# A minibinder against a Nocardia serine protease

One arginine stands out at this site on a serine protease from Nocardia. It holds the tail of the starting minibinder by packing against a phenylalanine, hydrogen-bonding to the backbone and pairing with the terminal aspartate. The structures and binding effects described here may be plausible, but all are computed and none is measured.

Target sequence: MAEPVPTREQARQLLARVFGPSTAFSILESNHGWICREMRPQETRPRTGPPTNLGMGSYVVNKHTGVITAHSSMGLEAIGKEFDQTTEAGLPPQGYQVYPKQRRIHLTRVFEDPNTIIYRVHLTFLANPDSPGITQDVEITKNPIRHRPTDRVSGVATSWAYAQSRSTGTWPAEGTIEQ

Starting binder, 77 residues: GESPEERGLRAYARYALSDLEKMAEDPEPEDAETIAELIAAMRRILAAPEVSDEAFNLLFELGIDGIVPGLWQGFPD

Structure prediction before any mutation:
Amino acid sequence: MAEPVPTREQARQLLARVFGPSTAFSILESNHGWICREMRPQETRPRTGPPTNLGMGSYVVNKHTGVITAHSSMGLEAIGKEFDQTTEAGLPPQGYQVYPKQRRIHLTRVFEDPNTIIYRVHLTFLANPDSPGITQDVEITKNPIRHRPTDRVSGVATSWAYAQSRSTGTWPAEGTIEQ
Amino acid sequence: GESPEERGLRAYARYALSDLEKMAEDPEPEDAETIAELIAAMRRILAAPEVSDEAFNLLFELGIDGIVPGLWQGFPD
């Protein structure tokens, strides 16, 4: 359950709970939020290619609600100004909610050959746990990466499975994504 | 003709371009050149008559690497 986050230390503790204790953030205060940039650990930075901050998450922790939104990788002061303006106007934030989590996507591999993998994907909504959810099979062509059906849940499942395969060298047998 | 997968990919490229253009308004100095290169890549994908294999892989990598965080993480349907 999300709750107010009036101090920087509370924001840091919440970020550790949501993103894991090993993820560090630089934190800038705005009137209504804690504006956070994920910090890349030194040992995980690429040794080749130009240094970049792209791909480091940018988040706002709403001081009043504890809701966390993901934002485009702009400067932290720009994010804070935009967030404060939308909050003061009573408008939805410009980011995408990442906490509290809203849905669960479960994947089970049901077929794999060198060119193709099929996951049975089950979507449920955390606000409605009694709902039966939606099940569909997602067929993935491995090179180039393509998926059917083309809906967003299938894209999320495909992206997660591909990231796992790139990281471990094997496509996962099962997995759960909450977002 | 364009497949549903290609049509979906062009929609993702338009979304990525919009987000990258927002980033380009006030980029971190070390990111500015890479953002410009990605914008040019999205414009080439959108201008091309067919979506290449490289375009498919690039857009998945942008989402996976978190460069365009909305691609795979909470798009409104």

That arginine is the target's R152, and the binder reaches it with a long C-terminal loop that follows three helices. Helix 1 runs past the target's S72 and M74, helix 2 covers its L54, and helix 3 lies against its stretches P144–H147 and T158–R166.

## Helix 1 and the C-terminal loop

E5S, early in helix 1, ranks worse than the starting design. The binder's E5 rests against the target's R148 and forms a salt bridge with it, probably beyond the ability of a short, neutral serine. The model cannot place this variant reliably, so its new contacts are unknown.

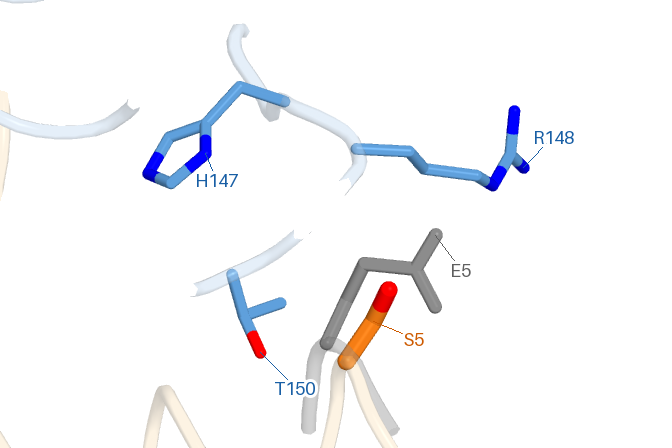
E5S, with the old side chain in gray, the new one in orange and target residues H147, R148 and T150 in blue. The close-ups each come from a single predicted structure, whose polar contacts are dashed; the discussion ignores those that don't recur across predictions.

E5Q also lowers predicted affinity and leaves the binder's position uncertain. Glutamine has the length of glutamate without its charge, so the two variants together suggest that, in this pose, the target's R148 favors an acidic partner.

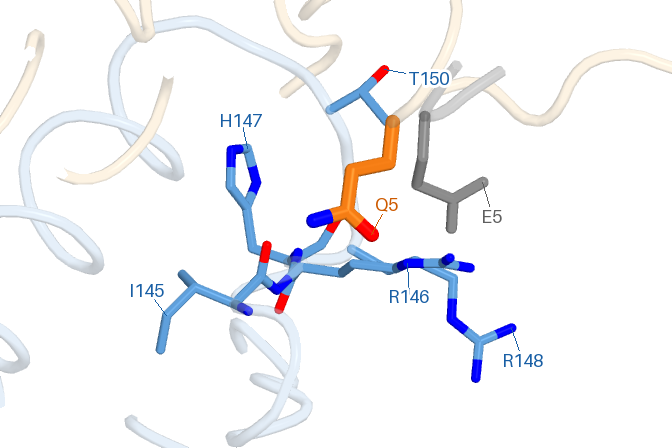
E5Q laid onto the earlier pose, near target residues R146, R148 and T150.

With G74A, in the C-terminal loop, the design is less likely to bind, by the model. The glycine only grazes the target's Y96, which does little to explain why the alanine variant has no dependable placement. The loop may need a backbone conformation that comes more easily to glycine.

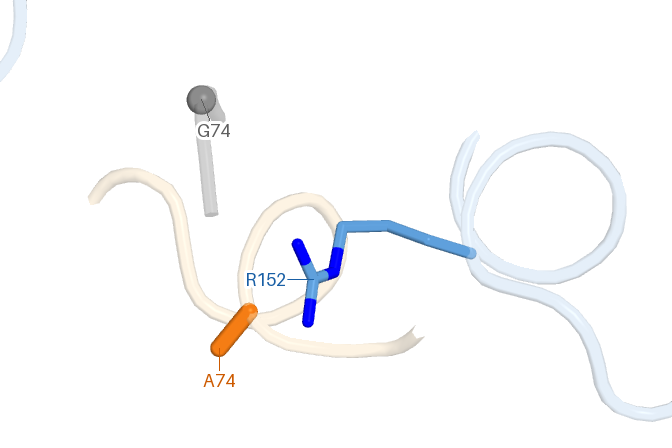
G74A superimposed on the earlier pose, with target residue R152.

Next door, Q73L ranks better and becomes the best design so far. The glutamine merely brushes the target's Y96 and Q179, whereas leucine packs against Y96. An aromatic ring offers a broad nonpolar surface, which plausibly suits leucine better than a polar amide.

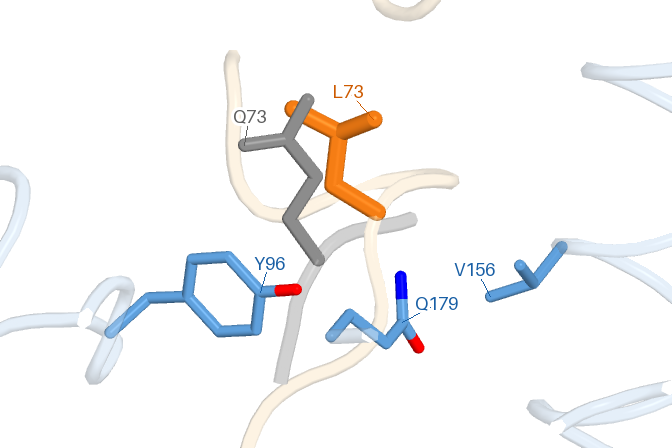
Q73L among target residues Y96, V156 and Q179.

I67V, made with L73 in place, gives a far lower predicted affinity. The binder's I67, early in the loop, joins T34 and I35 of helix 2 around the target's L54. Valine is just one carbon smaller, yet no clear binding mode emerges, suggesting that this hydrophobic cluster needs to be well filled.

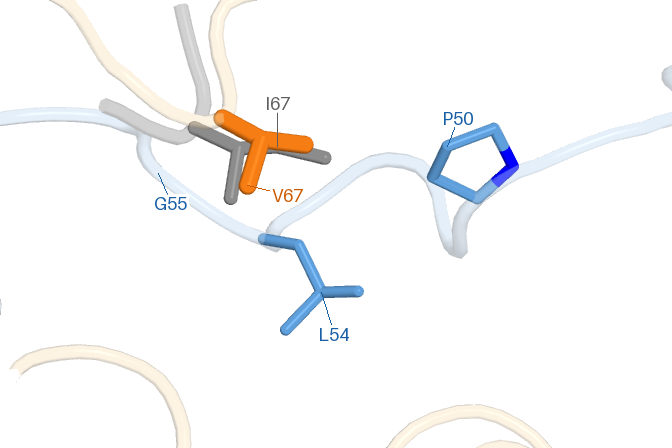
I67V beside target residues P50, L54 and G55.

L73S ranks far worse than the leucine design, and the model is unsure where the variant sits. Serine is small and polar, poorly equipped to replace leucine against the target's Y96. That leucine outranks both glutamine and serine points to the value of nonpolar bulk here.

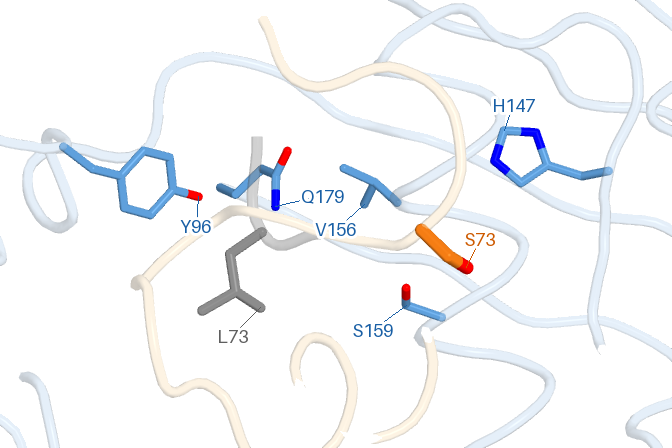
L73S laid onto the earlier pose, with target residues including Y96, V156 and Q179.

## Salt bridges and hydrophobic patches

Combining E5S in helix 1 with P69S and D77P in the loop makes binding far less likely, by the model. Beforehand, the binder's E5 and D77 pair with the target's R148 and R152 respectively, while its P69 lightly touches the target's H71. Both acids are removed, the loop loses one proline and gains another, and the complex becomes ill defined. E5S is unfavorable alone, but the share of each edit here is unknown.

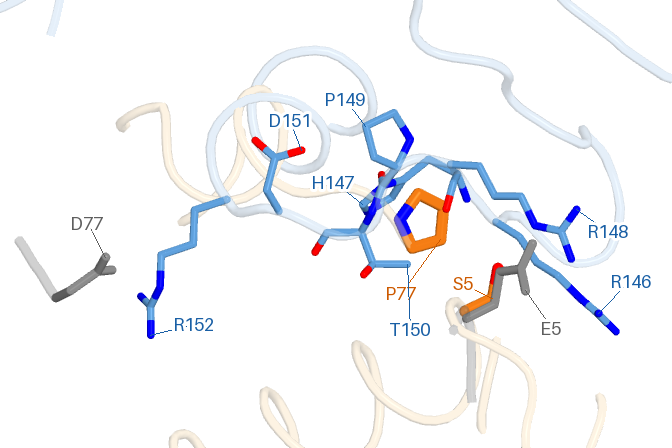
E5S and D77P on the earlier pose, with target residues including R148, T150 and R152.

For P4Y, D65G and D77N together, predicted affinity is far lower. The binder's P4, in helix 1, only skims the target's R148 and T150. Its D65, in helix 3, forms a salt bridge with the target's R166, as D77 does with R152. The variant has no trustworthy structure to inspect, but the lost charges are reasonable suspects, and glycine may also loosen the helix.

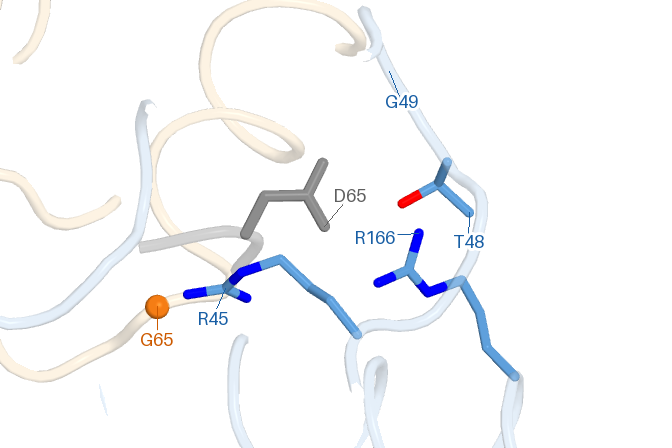
D65G overlaid on the earlier pose, near target residues R45, T48, G49 and R166.

The variant carrying E30R, D53F and F60Q ranks far worse. In helix 2, E30 hydrogen-bonds to the target's N53. In helix 3, D53 meets the target's P144 and pairs with its R146, while F60 lies among the target's I145, H147, T158 and S159. A reversed charge, a lost salt bridge or a polar amide in place of a well-packed ring could each explain why the binder finds no settled position.

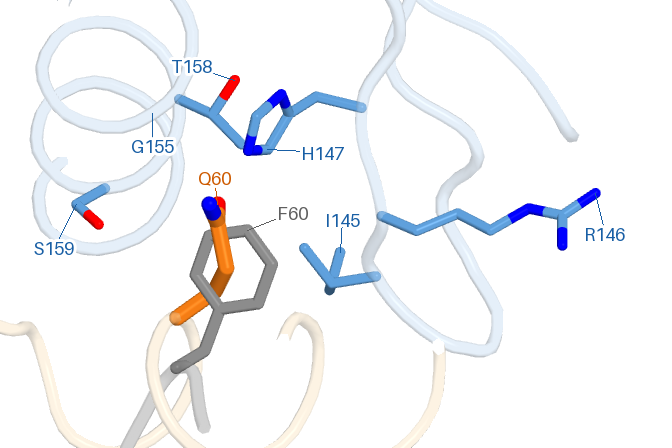
F60Q among target residues including I145, H147, T158 and S159.

I67W lowers predicted affinity sharply. Where isoleucine fits against the target's L54, tryptophan yields no convincing arrangement. Since a smaller and a larger hydrophobic residue both fare badly, shape seems to matter here as well as hydrophobicity.

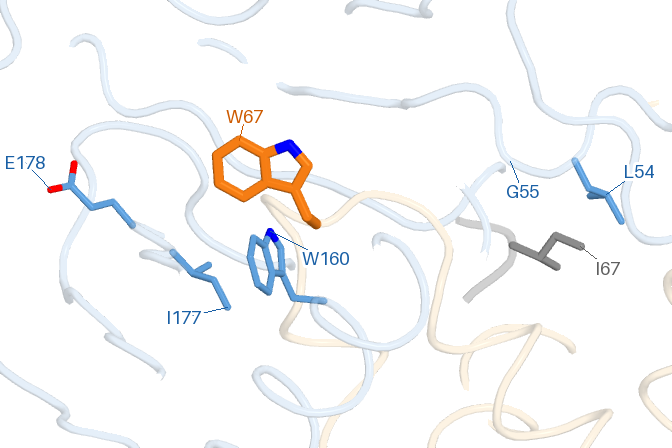
I67W superimposed on the earlier pose, with target residues including L54, G55 and W160.

With D53M and F56Q in helix 3 and F75E in the tail, the model finds binding far less likely. The binder's D53 and F56 both lean on the target's P144 and R146, with D53 supplying a salt bridge, and its F75 lies against the target's R152. Glutamate could in principle pair with that arginine, but the prediction is too uncertain to show it. Losing an acid and two rings at once leaves the cause unresolved.

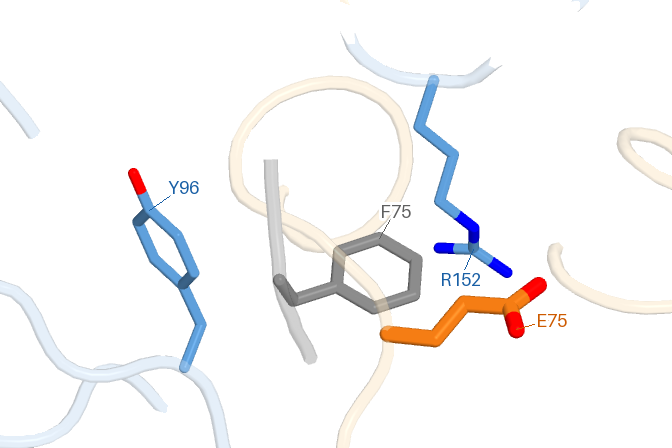
F75E laid onto the earlier pose, beside target residues Y96 and R152.

## The helical faces and the chain ends

Y15K, N57D and I64V together rank far better, and all three join L73 in the best design so far. In helix 1, Y15 hydrogen-bonds to the target's Y96 in the starting design but has no consistent partner in the Q73L design; K15 just reaches the target's S72 and Q94. In helix 3, D57 stays against the target's P144 but gives up the asparagine's hydrogen bond to the I145 backbone. V64 keeps the packing with the target's Y162 and A163, and touches S159 in place of R166.

The whole binder also shifts. Its E5 now packs against the target's T150, and its D19 against S72 and M74. The salt bridges from binder E5 to target R148 and from binder E28 to target R37 disappear, as does a hydrogen bond from binder Y12 to target H147. The gain may come from a better overall seating, and no single edit can be credited.

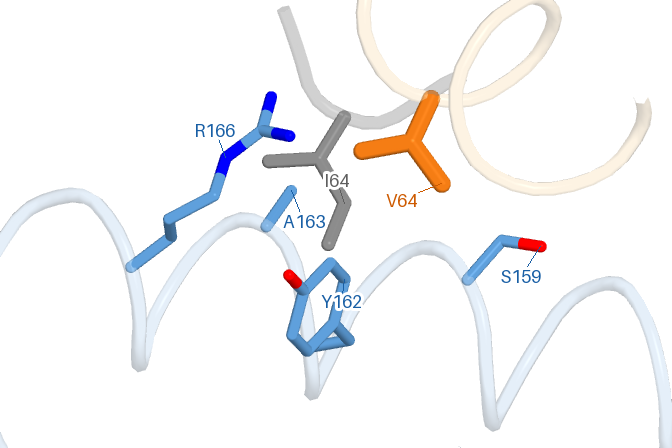
I64V beside target residues S159, Y162, A163 and R166.

Adding D31Q, D53E and E61A to that design makes predicted affinity far lower. In helix 2, D31 rests on the target's L54. In helix 3, D53 pairs with the target's R146, and E61 both hydrogen-bonds to the target's Y162 and forms a salt bridge with its R166. Alanine can do neither, and the longer side chains at 31 and 53 may fit poorly, though with the binder's placement in doubt these remain inferences.

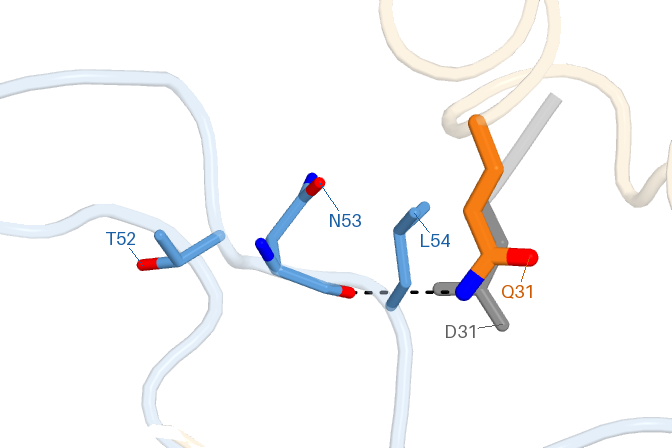
D31Q next to target residues T52, N53 and L54.

F75L ranks far worse and gives no reliable complex. The binder's F75 packs against the target's R152 and hydrogen-bonds to it through the backbone. Leucine retains those backbone atoms and is still hydrophobic, so the ring appears to matter, perhaps because a flat aromatic face suits arginine. That also fits the variant containing F75E.

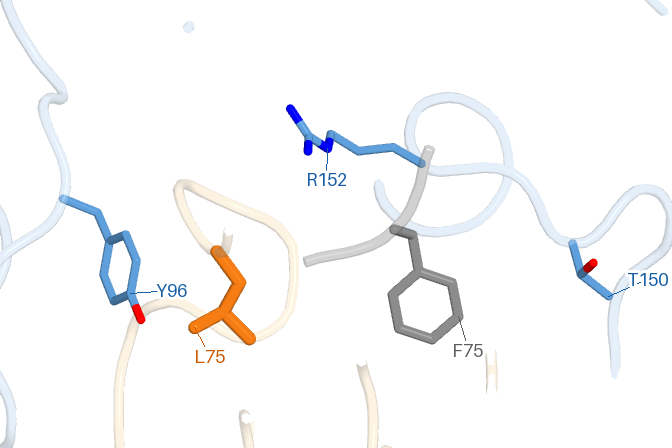
F75L overlaid on the earlier pose, with target residues Y96, T150 and R152.

G1S, at the N-terminus, makes predicted affinity far higher and is carried forward. Neither glycine nor serine keeps a contact with the target. Elsewhere, the binder's D31 regains a hydrogen bond to the backbone of the target's N53, but the contacts do not explain so large a gain.

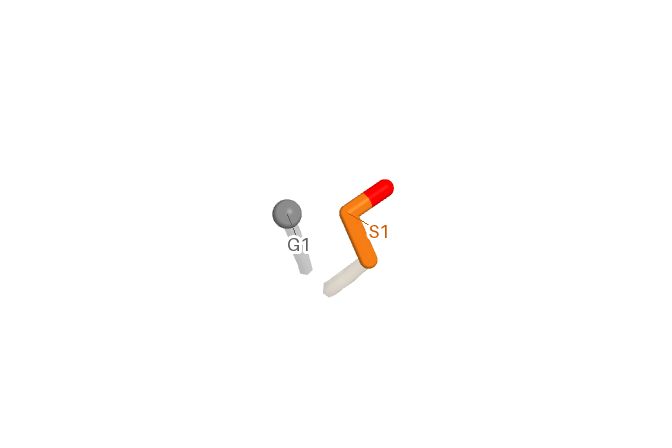
G1S, with no target residue near enough to be drawn.

F60P, G70A and D77E together leave the design far less likely to bind, by the model. The binder's F60 now nestles among the target's I145, T158, S159 and Y162. In the loop, G70 makes only glancing contact with the target's Y96, and D77 pairs with its R152. The variant's pose is unresolved. Proline removes the ring and probably distorts helix 3, but the two loop edits may contribute as well.

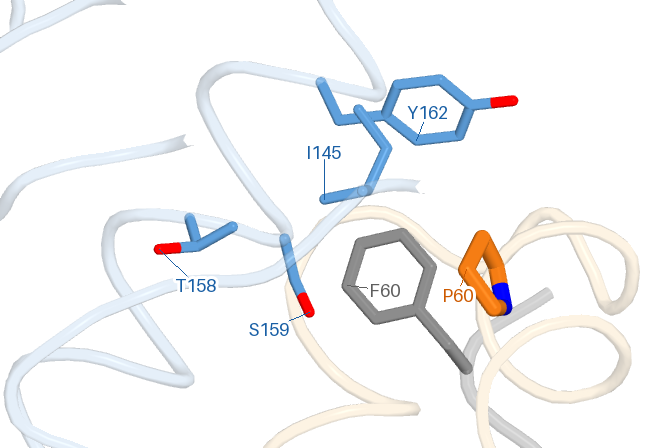
F60P laid onto the earlier pose, among target residues I145, T158, S159 and Y162.

## The interface as a whole

The best design overall carries G1S, Y15K, N57D, I64V and Q73L. It ranks far better than the start, and its interface is predicted with confidence.

Final binder: SESPEERGLRAYARKALSDLEKMAEDPEPEDAETIAELIAAMRRILAAPEVSDEAFDLLFELGVDGIVPGLWLGFPD

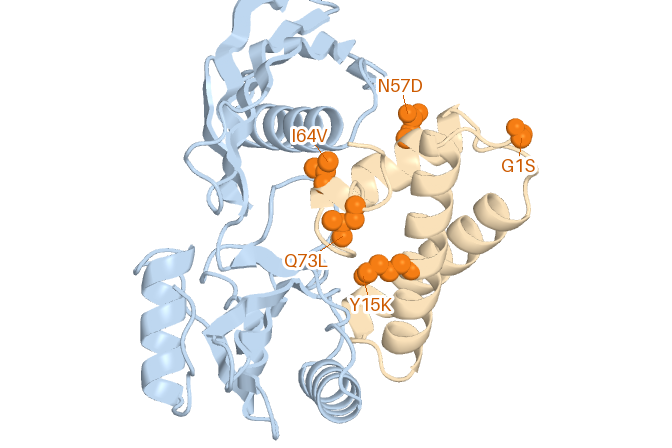
The final complex, with the target in pale blue, the binder in pale orange and the side chains that differ from the start as orange spheres.

The predictions favor closely fitted nonpolar side chains in the binder's loop, where single edits give the clearest evidence: isoleucine at 67 against the target's L54, leucine at 73 against its Y96, and phenylalanine at 75 against its R152. Glycine is preferred to alanine at binder position 74. In the final model, the binder's M23, I35 and W72 also pack against the target, near its M74, L54 and G155 respectively, though none is ever edited.

Along helix 3, the favored design has aromatic rings at 56 and 60 and a compact valine at 64. It also meets the target's arginines with acids: the binder's D53 and D57 at R146, E61 and D65 at R166, and the tail's D77 at R152. These preferences rest on modelled contacts and combined edits, so they are less certain. Glutamate is preferred at binder position 5, although its target partner changes from R148 to T150.

The predictions argue against shrinking or enlarging the binder's I67, putting a polar residue at 73 and removing the ring at 75. More tentatively, they disfavor stripping away the acids or replacing the phenylalanines of helix 3 with polar or helix-breaking residues.